The target is a TIGR04076 family protein, with the sequence: MTETPDGDMDIYDLRVTVDRIEGRSVCGMAVGDHFELTDSAHLKLPDGQHFCVYALASVLPFLAAKQRDLAAGDWLAQDSHFACPDPEERLVMKVERTCRRRMNSADLT

The starting nanobody, numbered sequentially along its chain, is: QVQLQESGGGLVQPGGSLRLSCAASGTPFIFLLLGWYRQAPGKERELVASISFLGAAAYAESVEGRFTISRDNVKNTLYLQMNSLKPEDTAMYYCRDVNYDSWGQGTQVTVSS

Predicted structure:
Amino acid sequence: MTETPDGDMDIYDLRVTVDRIEGRSVCGMAVGDHFELTDSAHLKLPDGQHFCVYALASVLPFLAAKQRDLAAGDWLAQDSHFACPDPEERLVMKVERTCRRRMNSADLT
Amino acid sequence: QVQLQESGGGLVQPGGSLRLSCAASGTPFIFLLLGWYRQAPGKERELVASISFLGAAAYAESVEGRFTISRDNVKNTLYLQMNSLKPEDTAMYYCRDVNYDSWGQGTQVTVSS
């Protein structure tokens, strides 16, 4: 049984961290810069820090799927590395699951 | 794990052309930022060209206008078209997946008169 009749499900929190930068960063990013996605939909940044919107856009399409339980063999079930679209920068982010939470789909967006 | 296999190297005369290919497997190719690197004897490995998953390309100054990087997302293959080859282009050429830092074994390009 992959889901319950009452909409209860497990959802992972995620952490997105800049893992490597090999060229010039044009958005002022540094290795170790990160954000978290918690409680299904809450994007959190450390106080006083920014995260480049173009780097964010590169990972954003995969976050919803990465929060869910995935079939064995799904490439998103492994450590996931995504690059910023600027080929000169070669900025790579990793996406990691952190906390697993029990949530109800009536309370999600 | 990304696996990469280069081909297409060889011996050519100055002014000649070669096309390098790199076949990729193991992770969805369409999400990878890819590059060609080269290493001449006694020198450090250097970036030659890179191409993003959106198809935007960047080139080292020494090859701009002569080399073209491209990708075929249906065949999961990265290419380097090398025109107007010079003796200083002689090197081992490597395909690399930047996302996971995976490298091919390399293919030798030798430009000599």
């Amino acid at each position: 049984m992959t889901e319950t009749p009452d909409g209860d499900m497990d959802i992972y929190d995620l952490r997105v961290t800049v893992d490597r930068i090999e060229g010039r960063s044009v958005c002022g990013m540094a290795v170790g810069d990160h954000f978290e996605l918690t409680d299904s939909a809450h994007l959190k940044l450390p106080d006083g820090q920014h995260f480049c919107v173009y780097a964010l856009a590169s990972v954003l399409p995969f976050l919803a799927a990465k929060q869910r339980d995935l079939a064995a063999g799904d490439w998103l079930a492994q450590d996931s590395h995504f690059a910023c679209p600027d080929p000169e920068e070669r900025l790579v982010m990793k996406v990691e699951r952190t906390c697993r939470r029990r949530m109800n789909s009536a309370d999600l967006t | 794990q990304v696996q990469l296999q280069e081909s297409g190297g060889g011996l050519v005369q100055p002014g000649g052309s070669l096309r390098l290919s790199c076949a990729a497997s193991g992770t969805p190719f369409i999400f990878l930022l890819l590059g060609w690197y080269r290493q001449a004897p006694g020198k450090e490995r250097e970036l030659v060209a890179s191409i993003s998953f959106l198809g935007a390309a960047a080139y080292a100054e020494s090859v701009e206008g002569r080399f073209t990087i491209s990708r075929d997302n249906v065949k999961n293959t990265l290419y380097l078209q090398m025109n107007s080859l010079k003796p200083e282009d002689t090197a081992m050429y490597y395909c690399r997946d930047v996302n996971y830092d995976s490298w091919g074994q390399g293919t030798q390009v030798t430009v000599s008169s």

All structures here are computed, and the effect of each substitution is inferred from a predicted interface rather than measured.

## Trial 1: S52F/A58L

Problem. In the binder's CDR2, Ser52 hydrogen-bonds to the backbone of target Pro85 and rests against Pro85 and Pro87, while Ala58 touches target Pro87 and Glu88. What does S52F/A58L do?

Solution. It is predicted to weaken binding greatly, and no reliable bound arrangement emerges. The larger side chains may crowd this target loop, and Phe cannot make the serine's hydrogen bond, but their effects are not separated here.

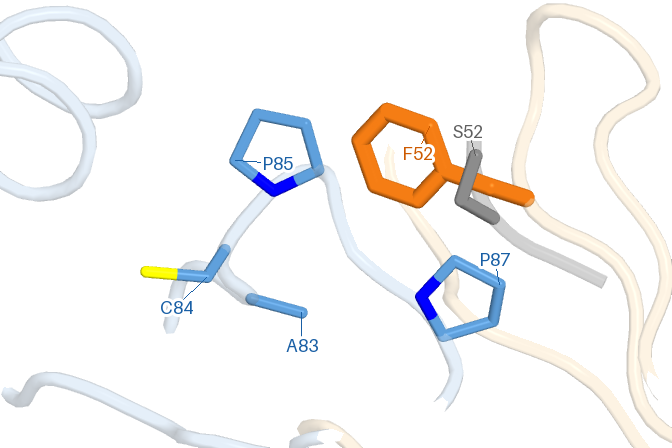
S52F beside target Pro85 and Pro87, with the old side chain gray, the new one orange and target residues blue. Dashes in these pictures mark polar contacts in a single prediction; the text counts only contacts that most of the models share.

## Trial 2: D101W

Problem. Binder Asp101, in CDR3, only grazes Arg20 on a target strand. How does D101W fare?

Solution. It scores far below the starting design, with an uncertain placement. So faint a contact explains little, though the ring may not fit, or a negative charge may be useful near Arg20.

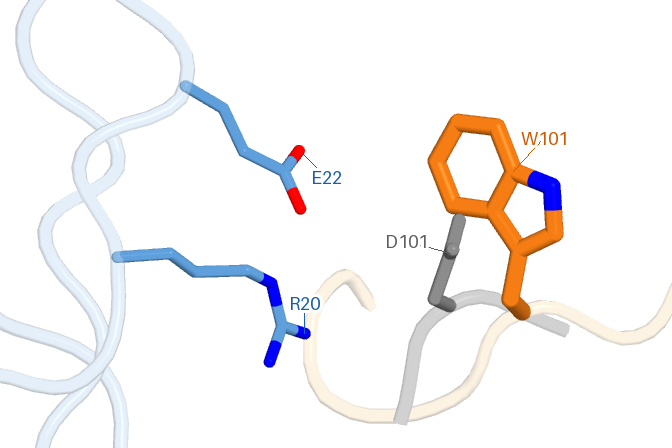
D101W with target Arg20 and Glu22.

## Trial 3: T27V/Y100F

Problem. Binder Thr27, in CDR1, brushes target Trp75. Tyr100, in CDR3, lies against target His81 and hydrogen-bonds to its backbone. What follows from T27V/Y100F?

Solution. The calculation strongly disfavors the pair and gives no dependable complex. Each substitution replaces a polar side chain with a nonpolar one of similar shape, and either could be responsible.

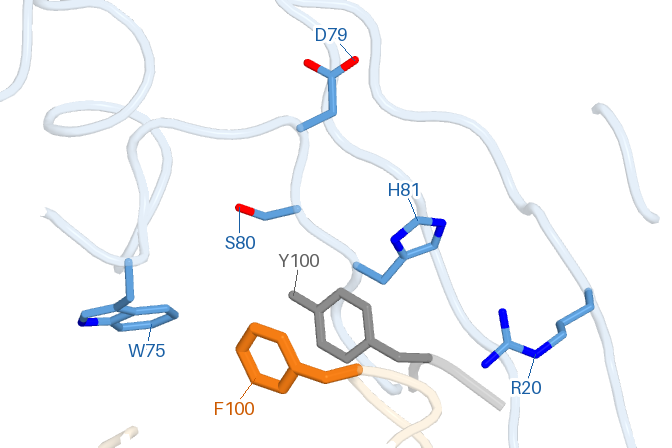
Y100F with target residues including Arg20 and His81.

## Trial 4: S52F/F53M

Problem. Binder Ser52 hydrogen-bonds to target Pro85, and its neighbor Phe53 leans on the same proline. What is expected of S52F/F53M?

Solution. The pair is expected to hurt, and the binder's position becomes doubtful. Phe52 is shared with trial 1, which casts suspicion on it without clearing Met53.

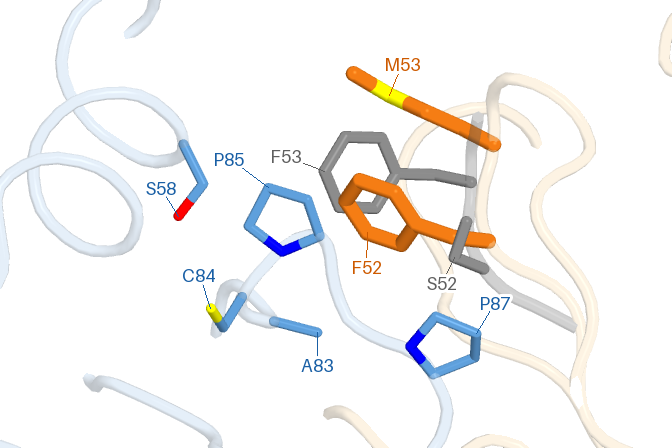
S52F/F53M near target Pro85 and Pro87.

## Trial 5: L33I/S52F

Problem. Binder Leu33, in CDR1, contacts target Ala83 and Arg90, and Ser52 sits against Pro85 and Pro87. How does L33I/S52F compare with the best design so far?

Solution. It scores far lower, again without a trustworthy complex. Phe52 has now fared poorly with three different partners, suggesting that a large ring does not suit this spot, although it has not been tested alone.

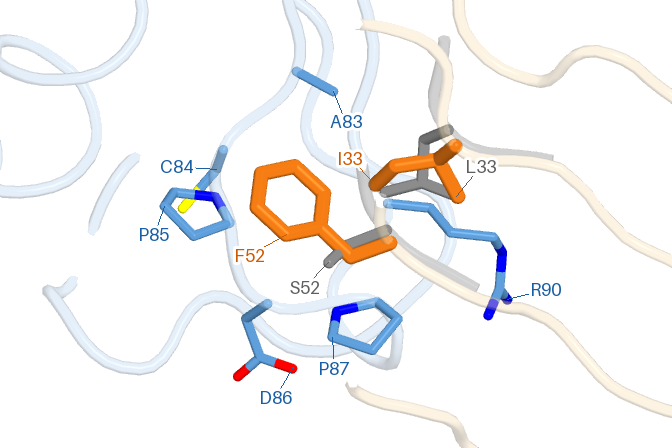
L33I/S52F with target Ala83, Pro85, Pro87 and Arg90.

## Trial 6: S50T

Problem. Binder Ser50, in CDR2, hydrogen-bonds to the backbone of target Pro87. What does S50T change?

Solution. Predicted binding is essentially unchanged, and Ser50 stays. Threonine makes the same hydrogen bond, so its extra methyl group appears to be tolerated without adding anything.

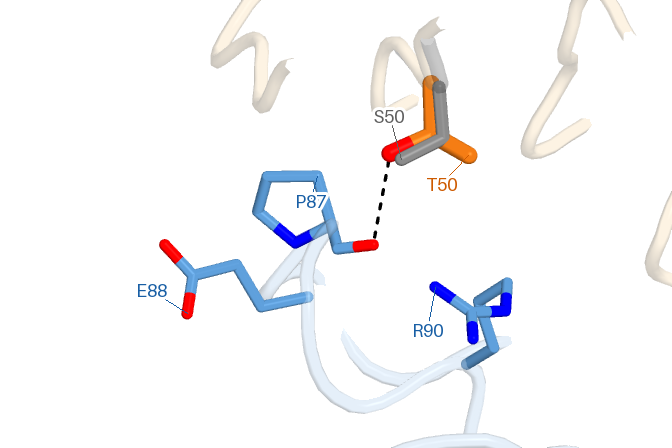
S50T beside target Pro87, Glu88 and Arg90.

## Trial 7: S50K

Problem. With binder Ser50 bonded to the backbone of target Pro87, what is the effect of S50K?

Solution. This substitution is predicted to weaken binding sharply, leaving no credible bound structure. Lysine is probably too long for a site that suits serine and threonine, and it may bring positive charge close to target Arg90.

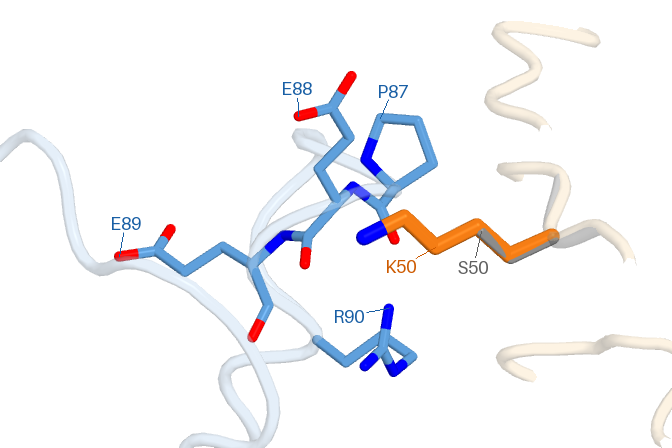
S50K laid onto the earlier design's pose, with target Pro87, Glu88, Glu89 and Arg90.

## Trial 8: A58L

Problem. Binder Ala58 rests on target Pro87 and Glu88. What does A58L do by itself?

Solution. The calculation disfavors it. Leucine touches the same two residues, but binder Ser50 loses its hydrogen bond to Pro87, perhaps because the added bulk nudges the loop away. The drop is smaller than in trial 1, implying that Phe52 added to the loss there.

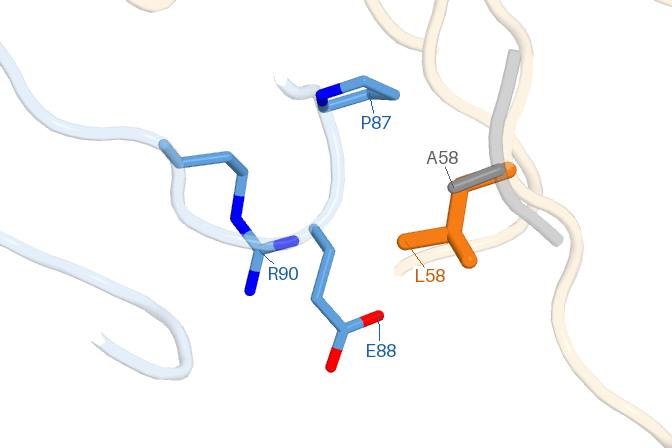
A58L against target Pro87 and Glu88.

## Trial 9: R96T

Problem. Binder Arg96, in CDR3, forms a salt bridge with target Glu22 but also lies near the positive charges of target Arg20 and Arg90. Does R96T help or hurt?

Solution. It is expected to hurt badly, and the complex cannot be modelled with confidence. Short, neutral threonine cannot make the salt bridge, which seems to be worth more than relief from repulsion.

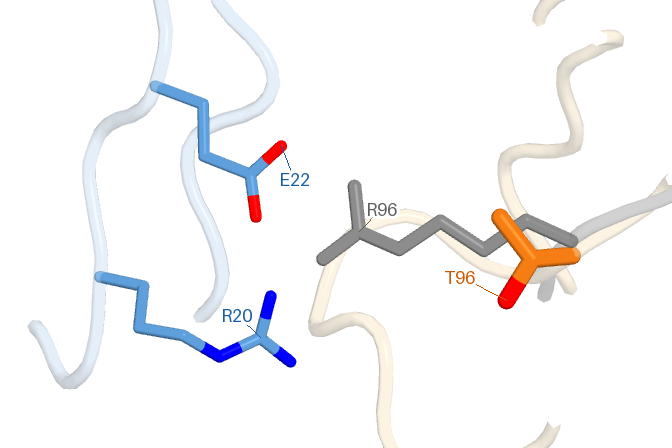
R96T laid onto the earlier design's pose, with target Arg20 and Glu22.

## Trial 10: F31I/S52N

Problem. Binder Phe31, in CDR1, nestles against Phe62 and Trp75, both in target helices. Ser52 contacts target Pro85 and Pro87. How does F31I/S52N score?

Solution. It comes out about level and is not kept. Ile31 retains both aromatic partners and adds target Phe82, while Asn52 keeps the hydrogen bond to Pro85 but leaves Pro87. Elsewhere, binder Phe53 gains target Ser58 and binder Asn99 gains Phe82, whereas binder Leu54 and Ala56 slip off Pro85 and Pro87, respectively. These gains and losses may cancel.

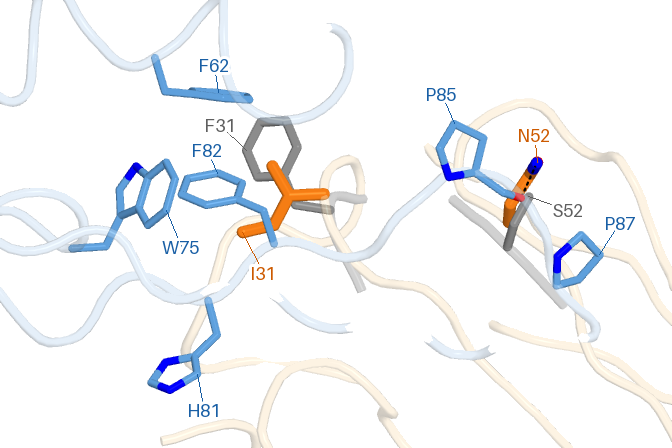
F31I/S52N with target Phe62, Trp75, Phe82, Pro85 and Pro87.

## Trial 11: P28F/A56Y

Problem. Binder Pro28, in CDR1, touches target Trp75, and Ala56, in CDR2, touches target Pro87. What comes of P28F/A56Y?

Solution. The calculation is indifferent, so the starting design stays. Each aromatic ring keeps its predecessor's partner and finds no other, suggesting room at these positions but little reward for filling it.

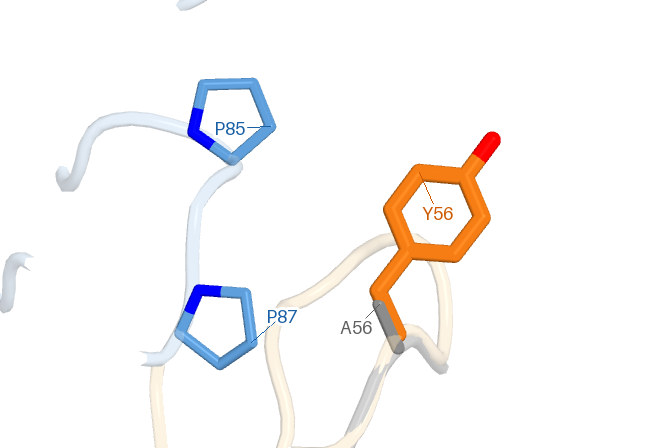
A56Y near target Pro85 and Pro87.

## Trial 12: L54W/A58P

Problem. In CDR2, binder Leu54 lies on target Pro85, and Ala58 on Pro87 and Glu88. What is predicted for L54W/A58P?

Solution. The pair scores below the best design so far. Trp54 still meets Pro85, but Pro58 keeps only Glu88, and binder Phe53 and Ala56 lose their proline contacts. Either the bulky ring or the rigid proline could be disturbing the fit of CDR2.

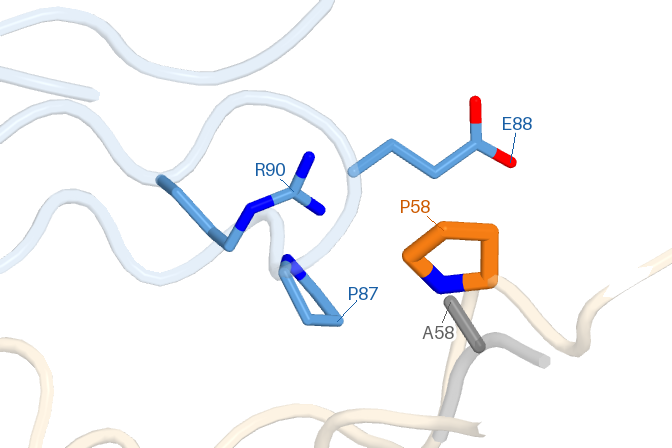
A58P with target Pro87, Glu88 and Arg90.

## Trial 13: I51R

Problem. Binder Ile51, in CDR2, makes only marginal contact with target Pro87. How does I51R fare?

Solution. It is heavily disfavored by the calculation, and the binding geometry is unresolved. The contacts do not explain this. This isoleucine usually points into a nanobody's core, where a charge could unsettle CDR2.

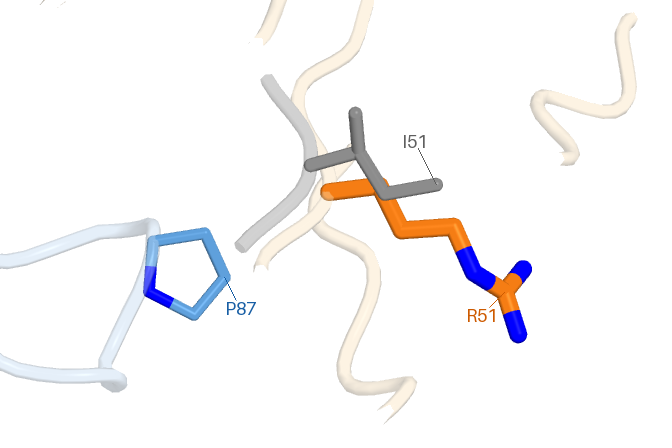
I51R near target Pro87.

## Trial 14: Y100N

Problem. Binder Tyr100 rests on target His81 and hydrogen-bonds to its backbone. What does Y100N do?

Solution. It is predicted to strengthen binding and gives the new best design so far. Asn100 only skims target Arg20 and His81, so the tyrosine's contacts appear dispensable. Binder Arg96 is no longer close to target Arg90, which may ease repulsion. A smaller polar residue might let CDR3 settle more comfortably, though the contacts give no firm explanation.

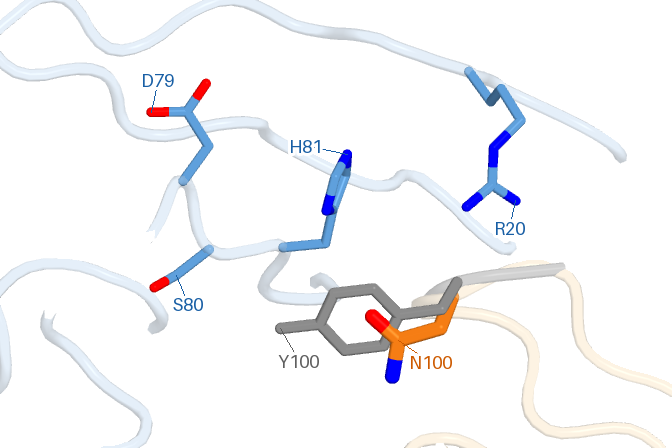
Y100N with target residues including Arg20 and His81.

## Trial 15: S50Q/R96S

Problem. Binder Ser50 hydrogen-bonds to target Pro87, and Arg96 pairs with target Glu22 near Arg20. What happens when S50Q/R96S is added to the Asn100 design?

Solution. Predicted binding weakens greatly, with no convincing placement. A longer residue at 50 and a short neutral one at 96 echo trials 7 and 9, so both may contribute.

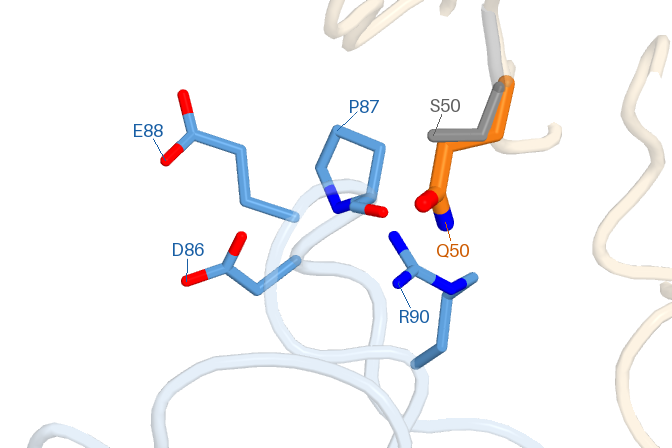
S50Q laid onto the earlier design's pose, with target Asp86, Pro87, Glu88 and Arg90.

## Trial 16: F31I/F53H

Problem. In the Asn100 design, binder Phe31 contacts target Phe62 and Trp75, and Phe53 contacts target Pro85. What does F31I/F53H bring?

Solution. The pair is favored by the calculation and is kept. Ile31 again adds target Phe82, and His53 stays on Pro85. Binder Ser52 gains contact with Pro87, although Arg96 is once more near target Arg90. Branched isoleucine may fit the aromatic patch better, but it gave no net gain alongside Asn52, and neither substitution can be credited alone.

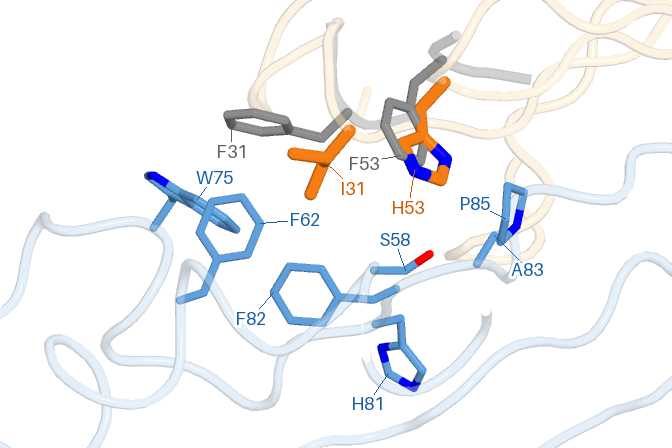
F31I/F53H with target residues including Phe62, Trp75, Phe82 and Pro85.

## What the target wants

The best design overall carries F31I/F53H/Y100N and scores far above the start, with a moderately confident predicted interface.

Its sequence is: QVQLQESGGGLVQPGGSLRLSCAASGTPFIILLLGWYRQAPGKERELVASISHLGAAAYAESVEGRFTISRDNVKNTLYLQMNSLKPEDTAMYYCRDVNNDSWGQGTQVTVSS

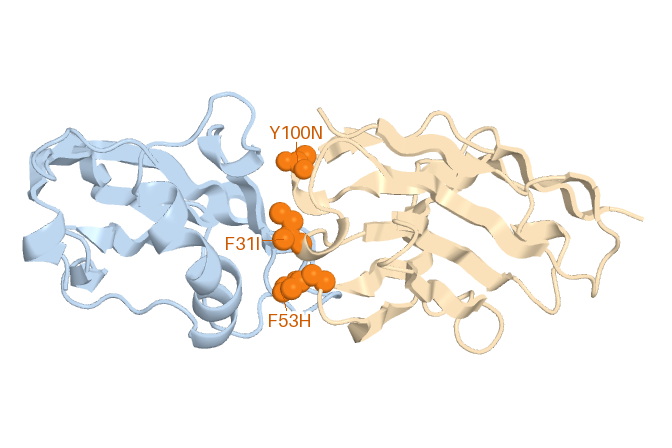
The final complex, with the target pale blue, the binder pale orange and side chains that differ from the start as orange spheres.

Against the target loop from Pro85 to Glu88, the predictions favor compact binder residues: Ser or Thr at 50 and a small polar residue at 52 to bond with the backbone, and Ala at 58. Binder His53, Leu54 and Ala56 cover the prolines.

The target's Phe62, Trp75 and Phe82 suit a hydrophobic residue at binder position 31, supported by Pro28. Binder Leu33, Val98 and framework Leu47 lie against target Arg90.

In CDR3, the predictions favor keeping Arg96 for its salt bridge to target Glu22, and Asn over Tyr at 100. Binder Val98 and Asn99 hydrogen-bond through their backbones to target Arg20, and Asn99 also bonds to His81, though neither position was varied.

The calculations argue against long or bulky residues at binder positions 50, 52 and 58, and against short neutral ones at 96. They also disfavor Arg51 and Trp101, even though the original residues there hardly reach the target.